# Mutating a nanobody against the anti-adapter protein IraM

The target is the anti-adapter protein IraM from Atlantibacter: MEWVVEKQLVCPSTGTFFALVTSAKNLKLILWYKGSYFIRAGNILNTGYFGISINGRARNIEIIHAFPFNPGLWNTFKSAVCCPGNDALLSCECTRAESCLFKICPYGIRPLE

The starting binder is a 122-residue nanobody: QVQLQESGGGLVQAGGSLRLSCAASGRTSSIDDIGWFRQAPGKEREFVAAVDLSDGSTYNADSVKGRFTISRDNAKNTVSLQMNSLKPEDTAVYYCAANRFYYGTFSFTIYWGQGTQVTVSS

Structure prediction before any mutation:
Amino acid sequence: MEWVVEKQLVCPSTGTFFALVTSAKNLKLILWYKGSYFIRAGNILNTGYFGISINGRARNIEIIHAFPFNPGLWNTFKSAVCCPGNDALLSCECTRAESCLFKICPYGIRPLE
Amino acid sequence: QVQLQESGGGLVQAGGSLRLSCAASGRTSSIDDIGWFRQAPGKEREFVAAVDLSDGSTYNADSVKGRFTISRDNAKNTVSLQMNSLKPEDTAVYYCAANRFYYGTFSFTIYWGQGTQVTVSS
């Protein structure tokens, strides 16, 4: 089954990610996951060949949980995760390396030290 | 809860062809994909090909692309692997596999057949 990624969130305080995915059958899920691959809008997930591929390749990710989508739930997650890369309209400052578990910023906003 | 029965294995000369079949039985209405894996002696089991049962789309490993064709037979829950231009390196036990995806947890359960031997002589 093919899933199109519509939106993404980085959660700095847990070192995890969220991805909003939609299938051709109009199923919508929020994926909470961790790993070395940052899934972004426009990525294509395939769940149809005995695994999960992203843009045609296996990626090092682990699904923590999948939620049925609703806009209220997505907005709750978006408000709870404080990262300036998640939405340019948020007036949330980068909380620095001490509160961000990512050594390398997924968005590339925070320079390497 | 799902049983898989392979057939069609055997001995064939290099350059020859074989057709494998896999029949699924039991609680098959929940199966999303059926496919084939193979394991050569001393090697890890590797993916060969799969078909999505909902839309008939297929996926092939690069090592067999253009030589192997997976198809769904007119018989419900039966999947075939047409293997052409066989090489000695295709020698392996071929396993039918069925895959059930749980979208609520975004996770898989895989059911395995017992395997069928394919031997390609030079």
């Amino acid at each position: 089954m093919e899933w199109v990624v519509e939106k993404q969130l980085v959660c700095p305080s847990t070192g995890t990610f969220f991805a909003l995915v939609t299938s051709a059958k109009n199923l919508k899920l929020i994926l909470w996951y961790k790993g070395s691959y940052f899934i972004r809008a426009g990525n294509i997930l395939n769940t149809g060949y005995f695994g999960i591929s992203i843009n045609g390749r296996a990626r090092n990710i682990e699904i923590i949980h999948a939620f049925p989508f609703n806009p209220g739930l997505w907005n709750t997650f978006k408000s709870a995760v404080c990262c300036p890369g998640n939405d340019a309209l948020l007036s949330c400052e980068c909380t620095r390396a001490e509160s961000c578990l990512f050594k390398i910023c997924p968005y590339g906003i925070r320079p390497l030290e | 809860q799902v049983q898989l029965q392979e057939s069609g294995g055997g001995l064939v000369q290099a350059g020859g062809s074989l057709r494998l079949s896999c029949a699924a039985s039991g609680r098959t209405s929940s199966i999303d994909d059926i496919g084939w894996f193979r394991q050569a002696p001393g090697k890890e089991r590797e993916f060969v090909a799969a078909v999505d049962l909902s839309d008939g789309s297929t996926y092939n490993a690069d090592s067999v692309k253009g030589r192997f064709t997976i198809s769904r037979d007119n018989a419900k829950n039966t999947v075939s692997l047409q293997m052409n231009s066989l090489k000695p390196e295709d020698t392996a036990v071929y396993y039918c596999a069925a895959n059930r995806f749980y979208y609520g947890t975004f996770s898989f359960t895989i059911y395995w057949g017992q395997g069928t031997q394919v031997t390609v002589s030079s």

The site has two parts. A target loop presents Tyr49 to the binder's CDR2 and Phe50 to binder residues Asp33, Phe37, Phe47, Ala50, Ala97, Asn99 and Ile110. Beside it, target strands offer a largely hydrophobic surface, including Trp3, Leu27, Leu29, Leu31, Thr47, Ile52 and Ile63, which CDR3 covers with Phe101, Tyr103, Phe106 and Phe108.

All structures and binding effects here are computed, and none is measured. Mutations are always in the binder, which is numbered sequentially rather than by an antibody scheme. Each mutant is built on the best design so far and compared with it.

## Phe106Ile

Phe106Ile weakens predicted binding. The original ring, in CDR3, reaches target Trp3, Leu29, Leu31, Leu45, Thr47, Ile52 and Ile63. Isoleucine is also hydrophobic but may cover too little of this patch in the starting loop. The mutant has no reliable pose to confirm that.

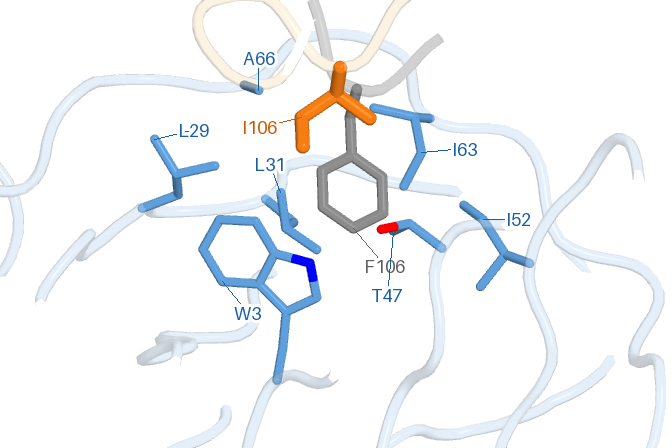
Phe106Ile near target Trp3, Leu29 and Ile52, with the old side chain gray, the new one orange and target residues blue. Only one of the repeated predictions is pictured each time, with dashes for its possible hydrogen bonds; a bond that most other predictions lack is treated as absent in the text.

## Phe106Tyr

With Phe106Tyr, computed binding goes down. The ring stays, but its added hydroxyl may be hard to accommodate among the target's leucines and isoleucines. The binder's placement is again uncertain.

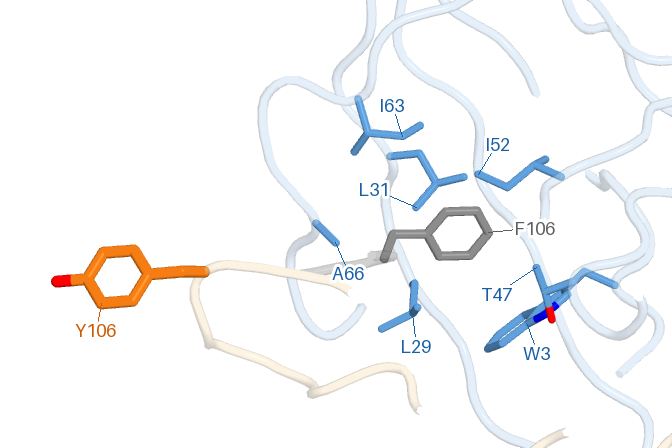
Phe106Tyr laid onto the earlier pose, near target Leu29, Leu31 and Ile63.

## Gly104Leu/Phe106Ile

Gly104Leu/Phe106Ile underperforms in silico. Gly104 only grazes target Ala66, and a leucine there does not rescue the isoleucine at 106. No dependable pose emerges, and the leucine's own effect is unknown.

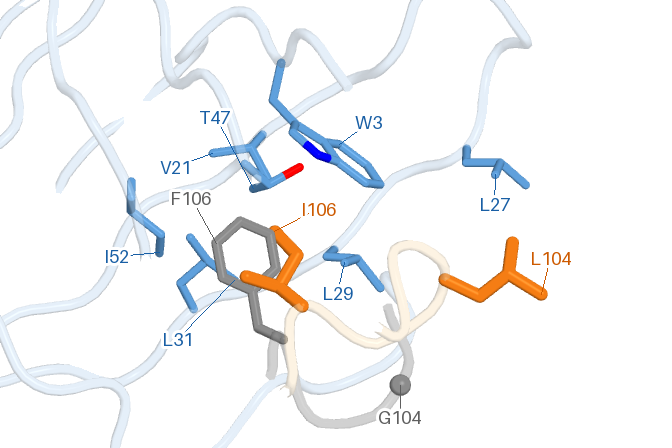
Gly104Leu/Phe106Ile near target Trp3, Leu27 and Leu29.

## Phe101Pro

Predicted binding is weaker with Phe101Pro. Phe101 rests against target Thr47. Proline removes that ring and restricts the CDR3 backbone, and either change could contribute to the mutant's failure to settle into a pose.

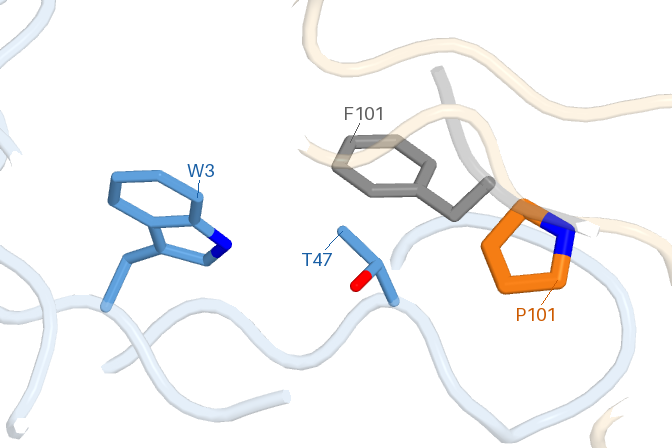
Phe101Pro beside target Trp3 and Thr47.

## Tyr103Pro

Tyr103Pro makes computed binding go up sharply and becomes the best design so far. The tyrosine touches target Trp3, Leu27 and Leu29, whereas the proline lies against Met1 and Trp3. Binder Phe101 now reaches Met1 and Trp3 too, while Phe106 loses target Leu45. Proline rings often sit well against tryptophan, and the smaller residue may let CDR3 fit more closely around the target's N-terminal strand.

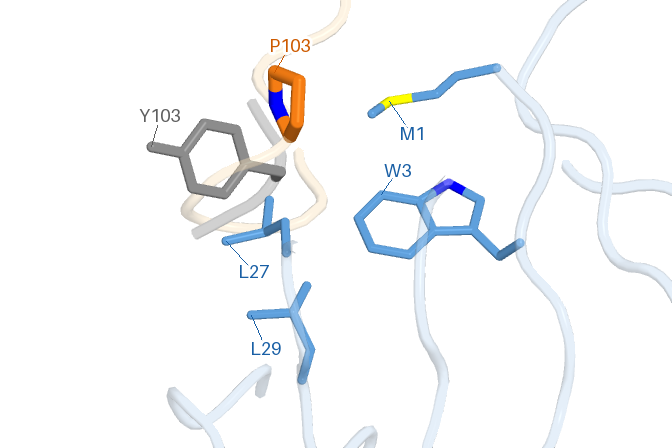
Tyr103Pro among target Met1, Trp3, Leu27 and Leu29.

## Asp52Met/Phe101Ile

For Asp52Met/Phe101Ile, predicted binding is weaker. Met52, in CDR2, keeps the contact with target Tyr49 and adds Gly48. Ile101 keeps Thr47 but gives up Met1 and Trp3, and binder Pro103 also loses Trp3. That retreat is a plausible cause, though the mutations are not separated.

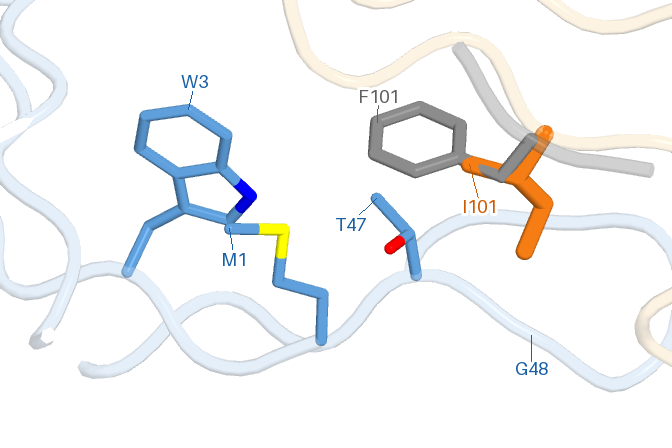
Phe101Ile near target Met1, Trp3, Thr47 and Gly48.

## Gly35Thr

Computed binding goes down steeply with Gly35Thr, and the pose becomes unreliable. Gly35, in CDR1, makes only faint contact with target Phe50. Its lack of a side chain probably leaves room for that ring, which a branched threonine would crowd.

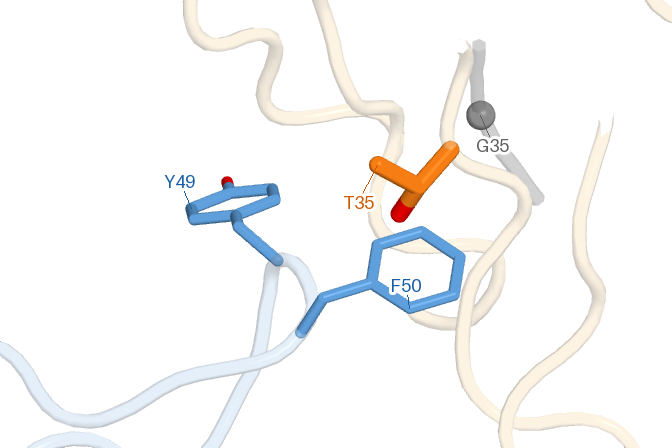
Gly35Thr laid onto the earlier pose, beside target Tyr49 and Phe50.

## Phe101Tyr

Phe101Tyr underperforms in silico. The tyrosine retains target Met1 and Thr47 but trades packing against Trp3 for a hydrogen bond to it. The new bond brings no net benefit, perhaps because it only replaces a useful nonpolar contact.

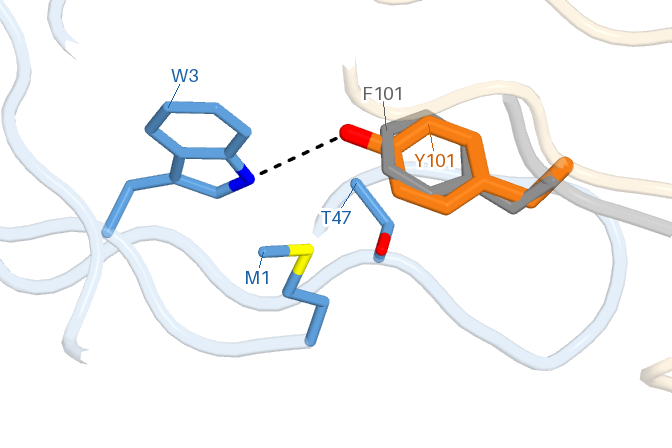
Phe101Tyr with target Met1, Trp3 and Thr47.

## Ala98Tyr/Phe106Lys

Ala98Tyr/Phe106Lys gives much weaker predicted binding and no trustworthy pose. Ala98, in CDR3, only skims target Phe50, while Phe106 fills the hydrophobic patch around target Leu29, Leu31 and Ile63. Burying a lysine's charge there is the likelier problem, although the two effects are not isolated.

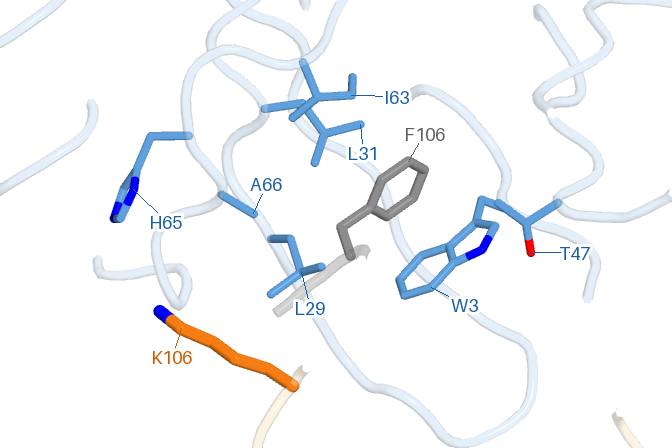
Phe106Lys laid onto the earlier pose, near target Leu29, Leu31 and Ile63.

## Asp52Met/Gly104Arg/Phe108Trp

Asp52Met/Gly104Arg/Phe108Trp outperforms in silico, and all three mutations carry forward. Met52 meets target Tyr49 as the aspartate does, but with a nonpolar side chain. Arg104 lies against target Leu27, which the glycine hardly reaches, and Trp108 keeps the phenylalanine's contacts with target Thr47 and Ile52. Extra nonpolar surface may help, but no single mutation can take the credit.

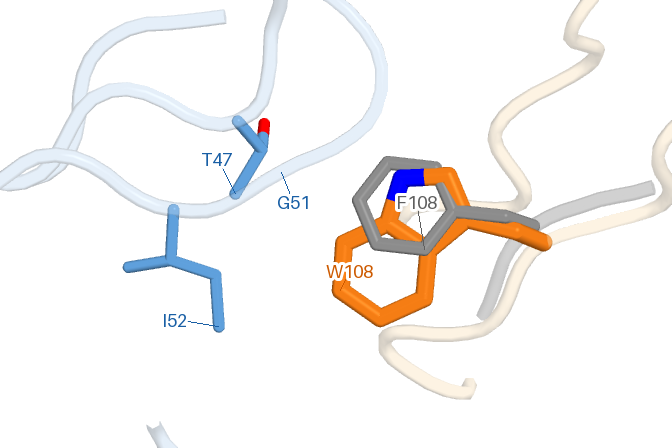
Phe108Trp beside target Thr47, Gly51 and Ile52.

## Ala98Tyr/Pro103Val

Ala98Tyr/Pro103Val leaves computed binding about level and is not kept. Tyr98 is as marginal to target Phe50 as the alanine. Val103 retains target Met1 and Trp3 and adds Leu27, while binder Phe106 exchanges target Ile52 for Leu45. Compactness may therefore matter more at 103 than proline's particular backbone.

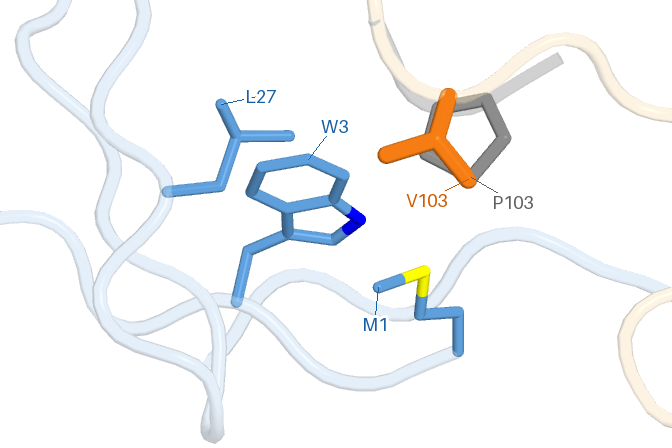
Pro103Val near target Met1, Trp3 and Leu27.

## Ala50Tyr

Predicted binding is far weaker with Ala50Tyr. The alanine, in CDR2, touches target Tyr49 and Phe50. The tyrosine keeps both and adds Gly48, and binder Trp108 gains target Gly51. However, binder Met52 loses its contact with Tyr49, and binder Ser57 loses its hydrogen bond to it. The large ring seems to disrupt a close fit around the target loop.

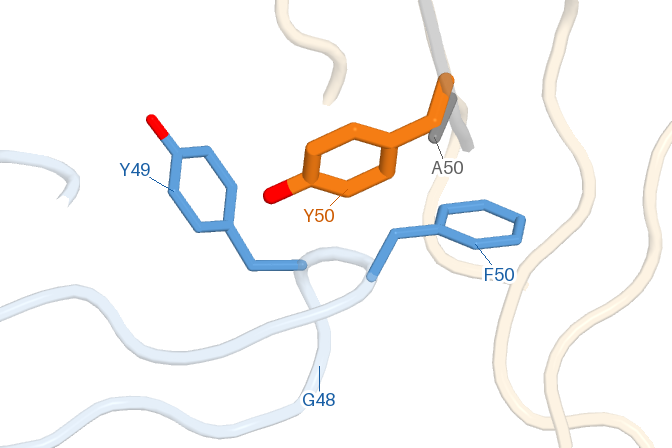
Ala50Tyr against target Gly48, Tyr49 and Phe50.

## Ala98Ser

With Ala98Ser, computed binding is essentially unchanged, so alanine stays. Both residues only brush target Phe50, which suggests that this side chain has little direct role at the interface.

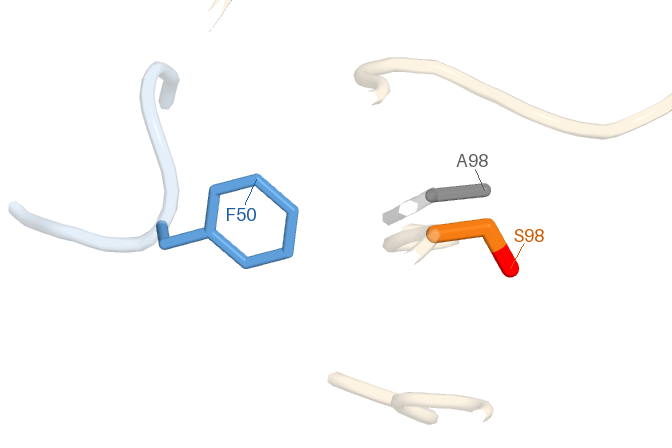
Ala98Ser near target Phe50.

## Phe101Tyr

On the design carrying Met52, Arg104 and Trp108, Phe101Tyr performs about equally in silico and is not adopted. It again swaps packing against target Trp3 for a hydrogen bond. Binder Pro103 loses Trp3 as well, and binder Trp108 loses target Thr47. The contacts do not explain why the earlier penalty disappears, but the hydroxyl helps in neither background.

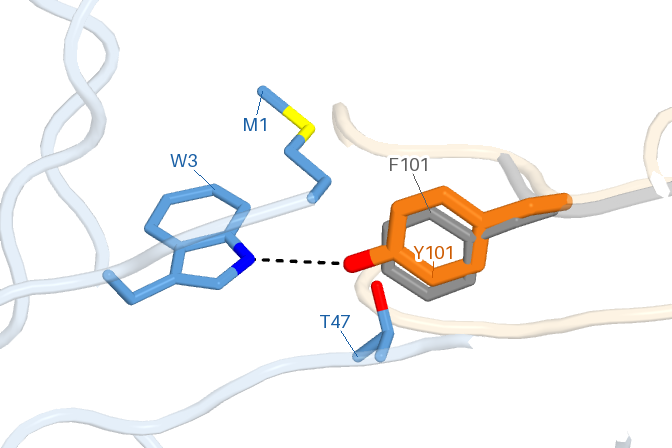
Phe101Tyr beside target Met1, Trp3 and Thr47.

## Phe101Thr/Phe106Ile

Predicted binding holds roughly steady with Phe101Thr/Phe106Ile, and the pair is not kept. Thr101 touches only target Thr47, while Ile106 loses target Ile52 and Ile63 and gains Leu45. Binder Pro103 replaces its packing against target Trp3 with a backbone hydrogen bond, and binder Trp108 shifts from target Thr47 toward Phe50 and Gly51. This rearrangement may compensate for the missing rings, so the cost of isoleucine at 106 appears to depend on the surrounding loop.

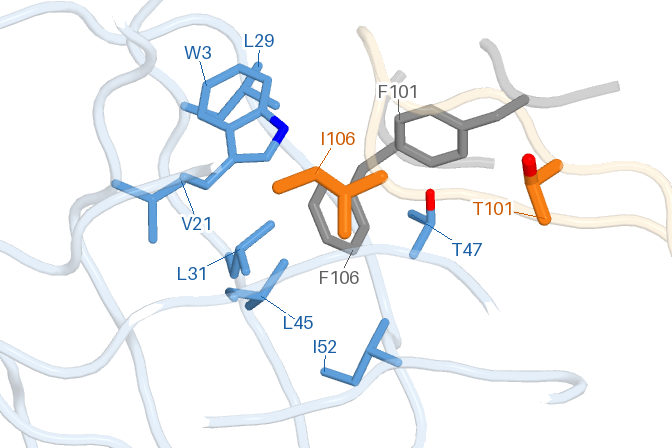
Phe101Thr/Phe106Ile near target Trp3, Leu29, Leu45 and Thr47.

## Tyr59Leu

Computed binding goes up with Tyr59Leu, which joins the best design so far. Both side chains lie against target Tyr49 from CDR2. A smaller, wholly nonpolar leucine may fit that ring better, though the unchanged contact does not reveal why.

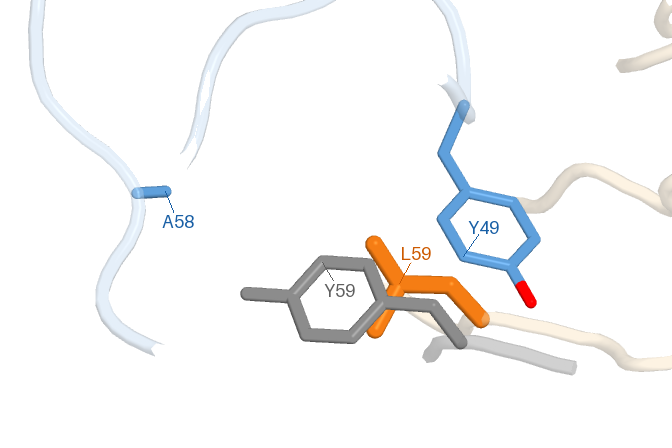
Tyr59Leu near target Tyr49 and Ala58.

## Ala98Tyr/Trp108Ser

Ala98Tyr/Trp108Ser strengthens predicted binding, and both mutations are kept. Tyr98 remains peripheral to target Phe50. Trp108 touches target Ile52, whereas Ser108 makes no lasting contact. Meanwhile, binder Asp33 and Met52 gain target Gly48, and binder Phe47 regains Phe50. Removing bulk at 108 may let the target loop seat more closely, but a contribution from Tyr98 cannot be excluded.

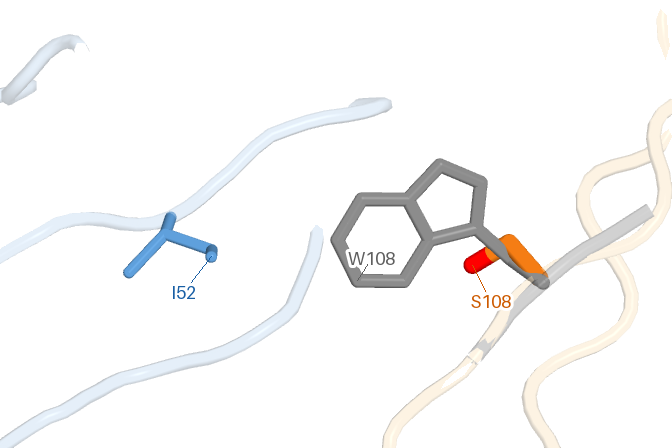
Trp108Ser beside target Ile52.

## Asp33His/Phe106Trp

Asp33His/Phe106Trp underperforms badly in silico and adopts a different pose. Asp33, in CDR1, touches target Gly48 and Phe50 and hydrogen-bonds to the backbone of Tyr49 and Phe50. His33 loses all of this and meets target Trp32 and Ile64 instead. Trp106 keeps target Leu29, Leu31, Thr47 and Ile52 but loses Trp3 and Ile63. Both parts of the site are disturbed, so either mutation could be responsible.

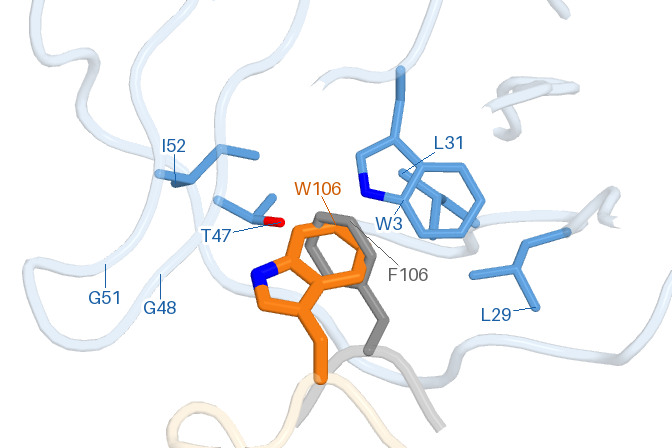
Phe106Trp near target Leu29, Leu31, Thr47 and Ile52.

## Gly35Ile

With Gly35Ile, predicted binding is far weaker. The pose changes, and Ile35 meets target Pro68 rather than Phe50. As with threonine, a branched side chain probably takes up space that Phe50 needs.

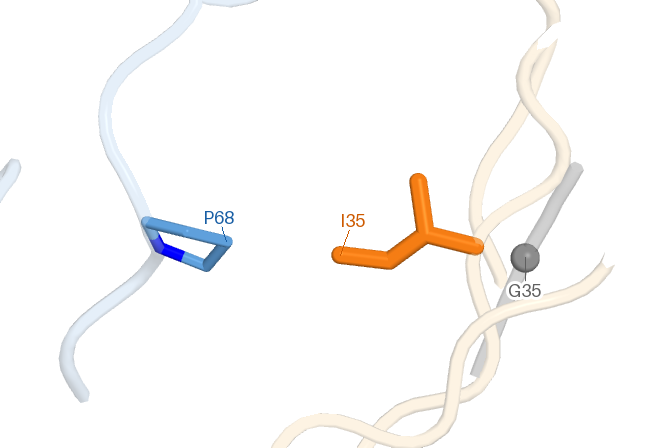
Gly35Ile near target Pro68, with the old binder laid onto the new pose.

## The final design

The best design overall combines Asp52Met, Tyr59Leu, Ala98Tyr, Tyr103Pro, Gly104Arg and Phe108Ser: QVQLQESGGGLVQAGGSLRLSCAASGRTSSIDDIGWFRQAPGKEREFVAAVMLSDGSTLNADSVKGRFTISRDNAKNTVSLQMNSLKPEDTAVYYCAYNRFYPRTFSSTIYWGQGTQVTVSS

Its predicted binding is far stronger than that of the starting nanobody, and its interface is modelled with confidence.

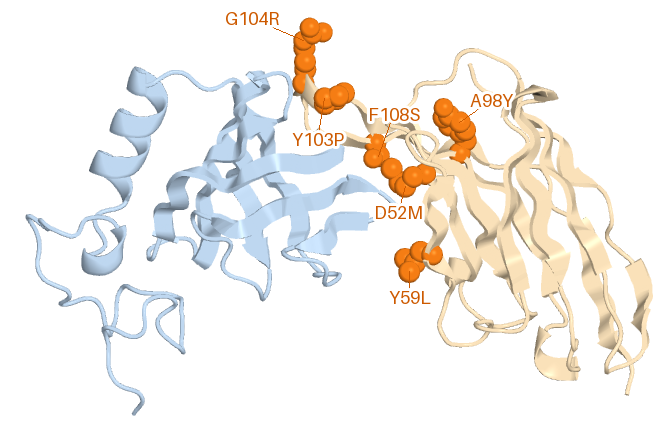
The final complex, with the target pale blue, the binder pale orange and side chains that differ from the start as orange spheres.

## What IraM wants from a binder

The predictions favor an uncrowded pocket for target Phe50, lined by binder Phe37, Phe47, Ala50, Ala97, Asn99 and Ile110. Keep glycine at 35 and alanine at 50, since every enlargement tried there sharply lowers computed binding. Asp33 is worth retaining for its hydrogen bonds to the target loop's backbone. Target Tyr49 is well served by nonpolar Met52 and Leu59 and a hydrogen bond from Ser57.

On the target strands, the predictions favor phenylalanine at binder position 106, a compact nonpolar residue such as proline at 103, and phenylalanine at 101 against target Met1 and Trp3. Arg104 covers target Leu27, though its separate value is untested. Position 108 needs no large ring, and 98 tolerates varied side chains.

Avoid proline at 101, and treat a hydroxyl, a charge or extra bulk at 106 as a risk. Smaller residues at 101 and 106 are tolerated here only together, in a rearranged loop, and bring no predicted gain.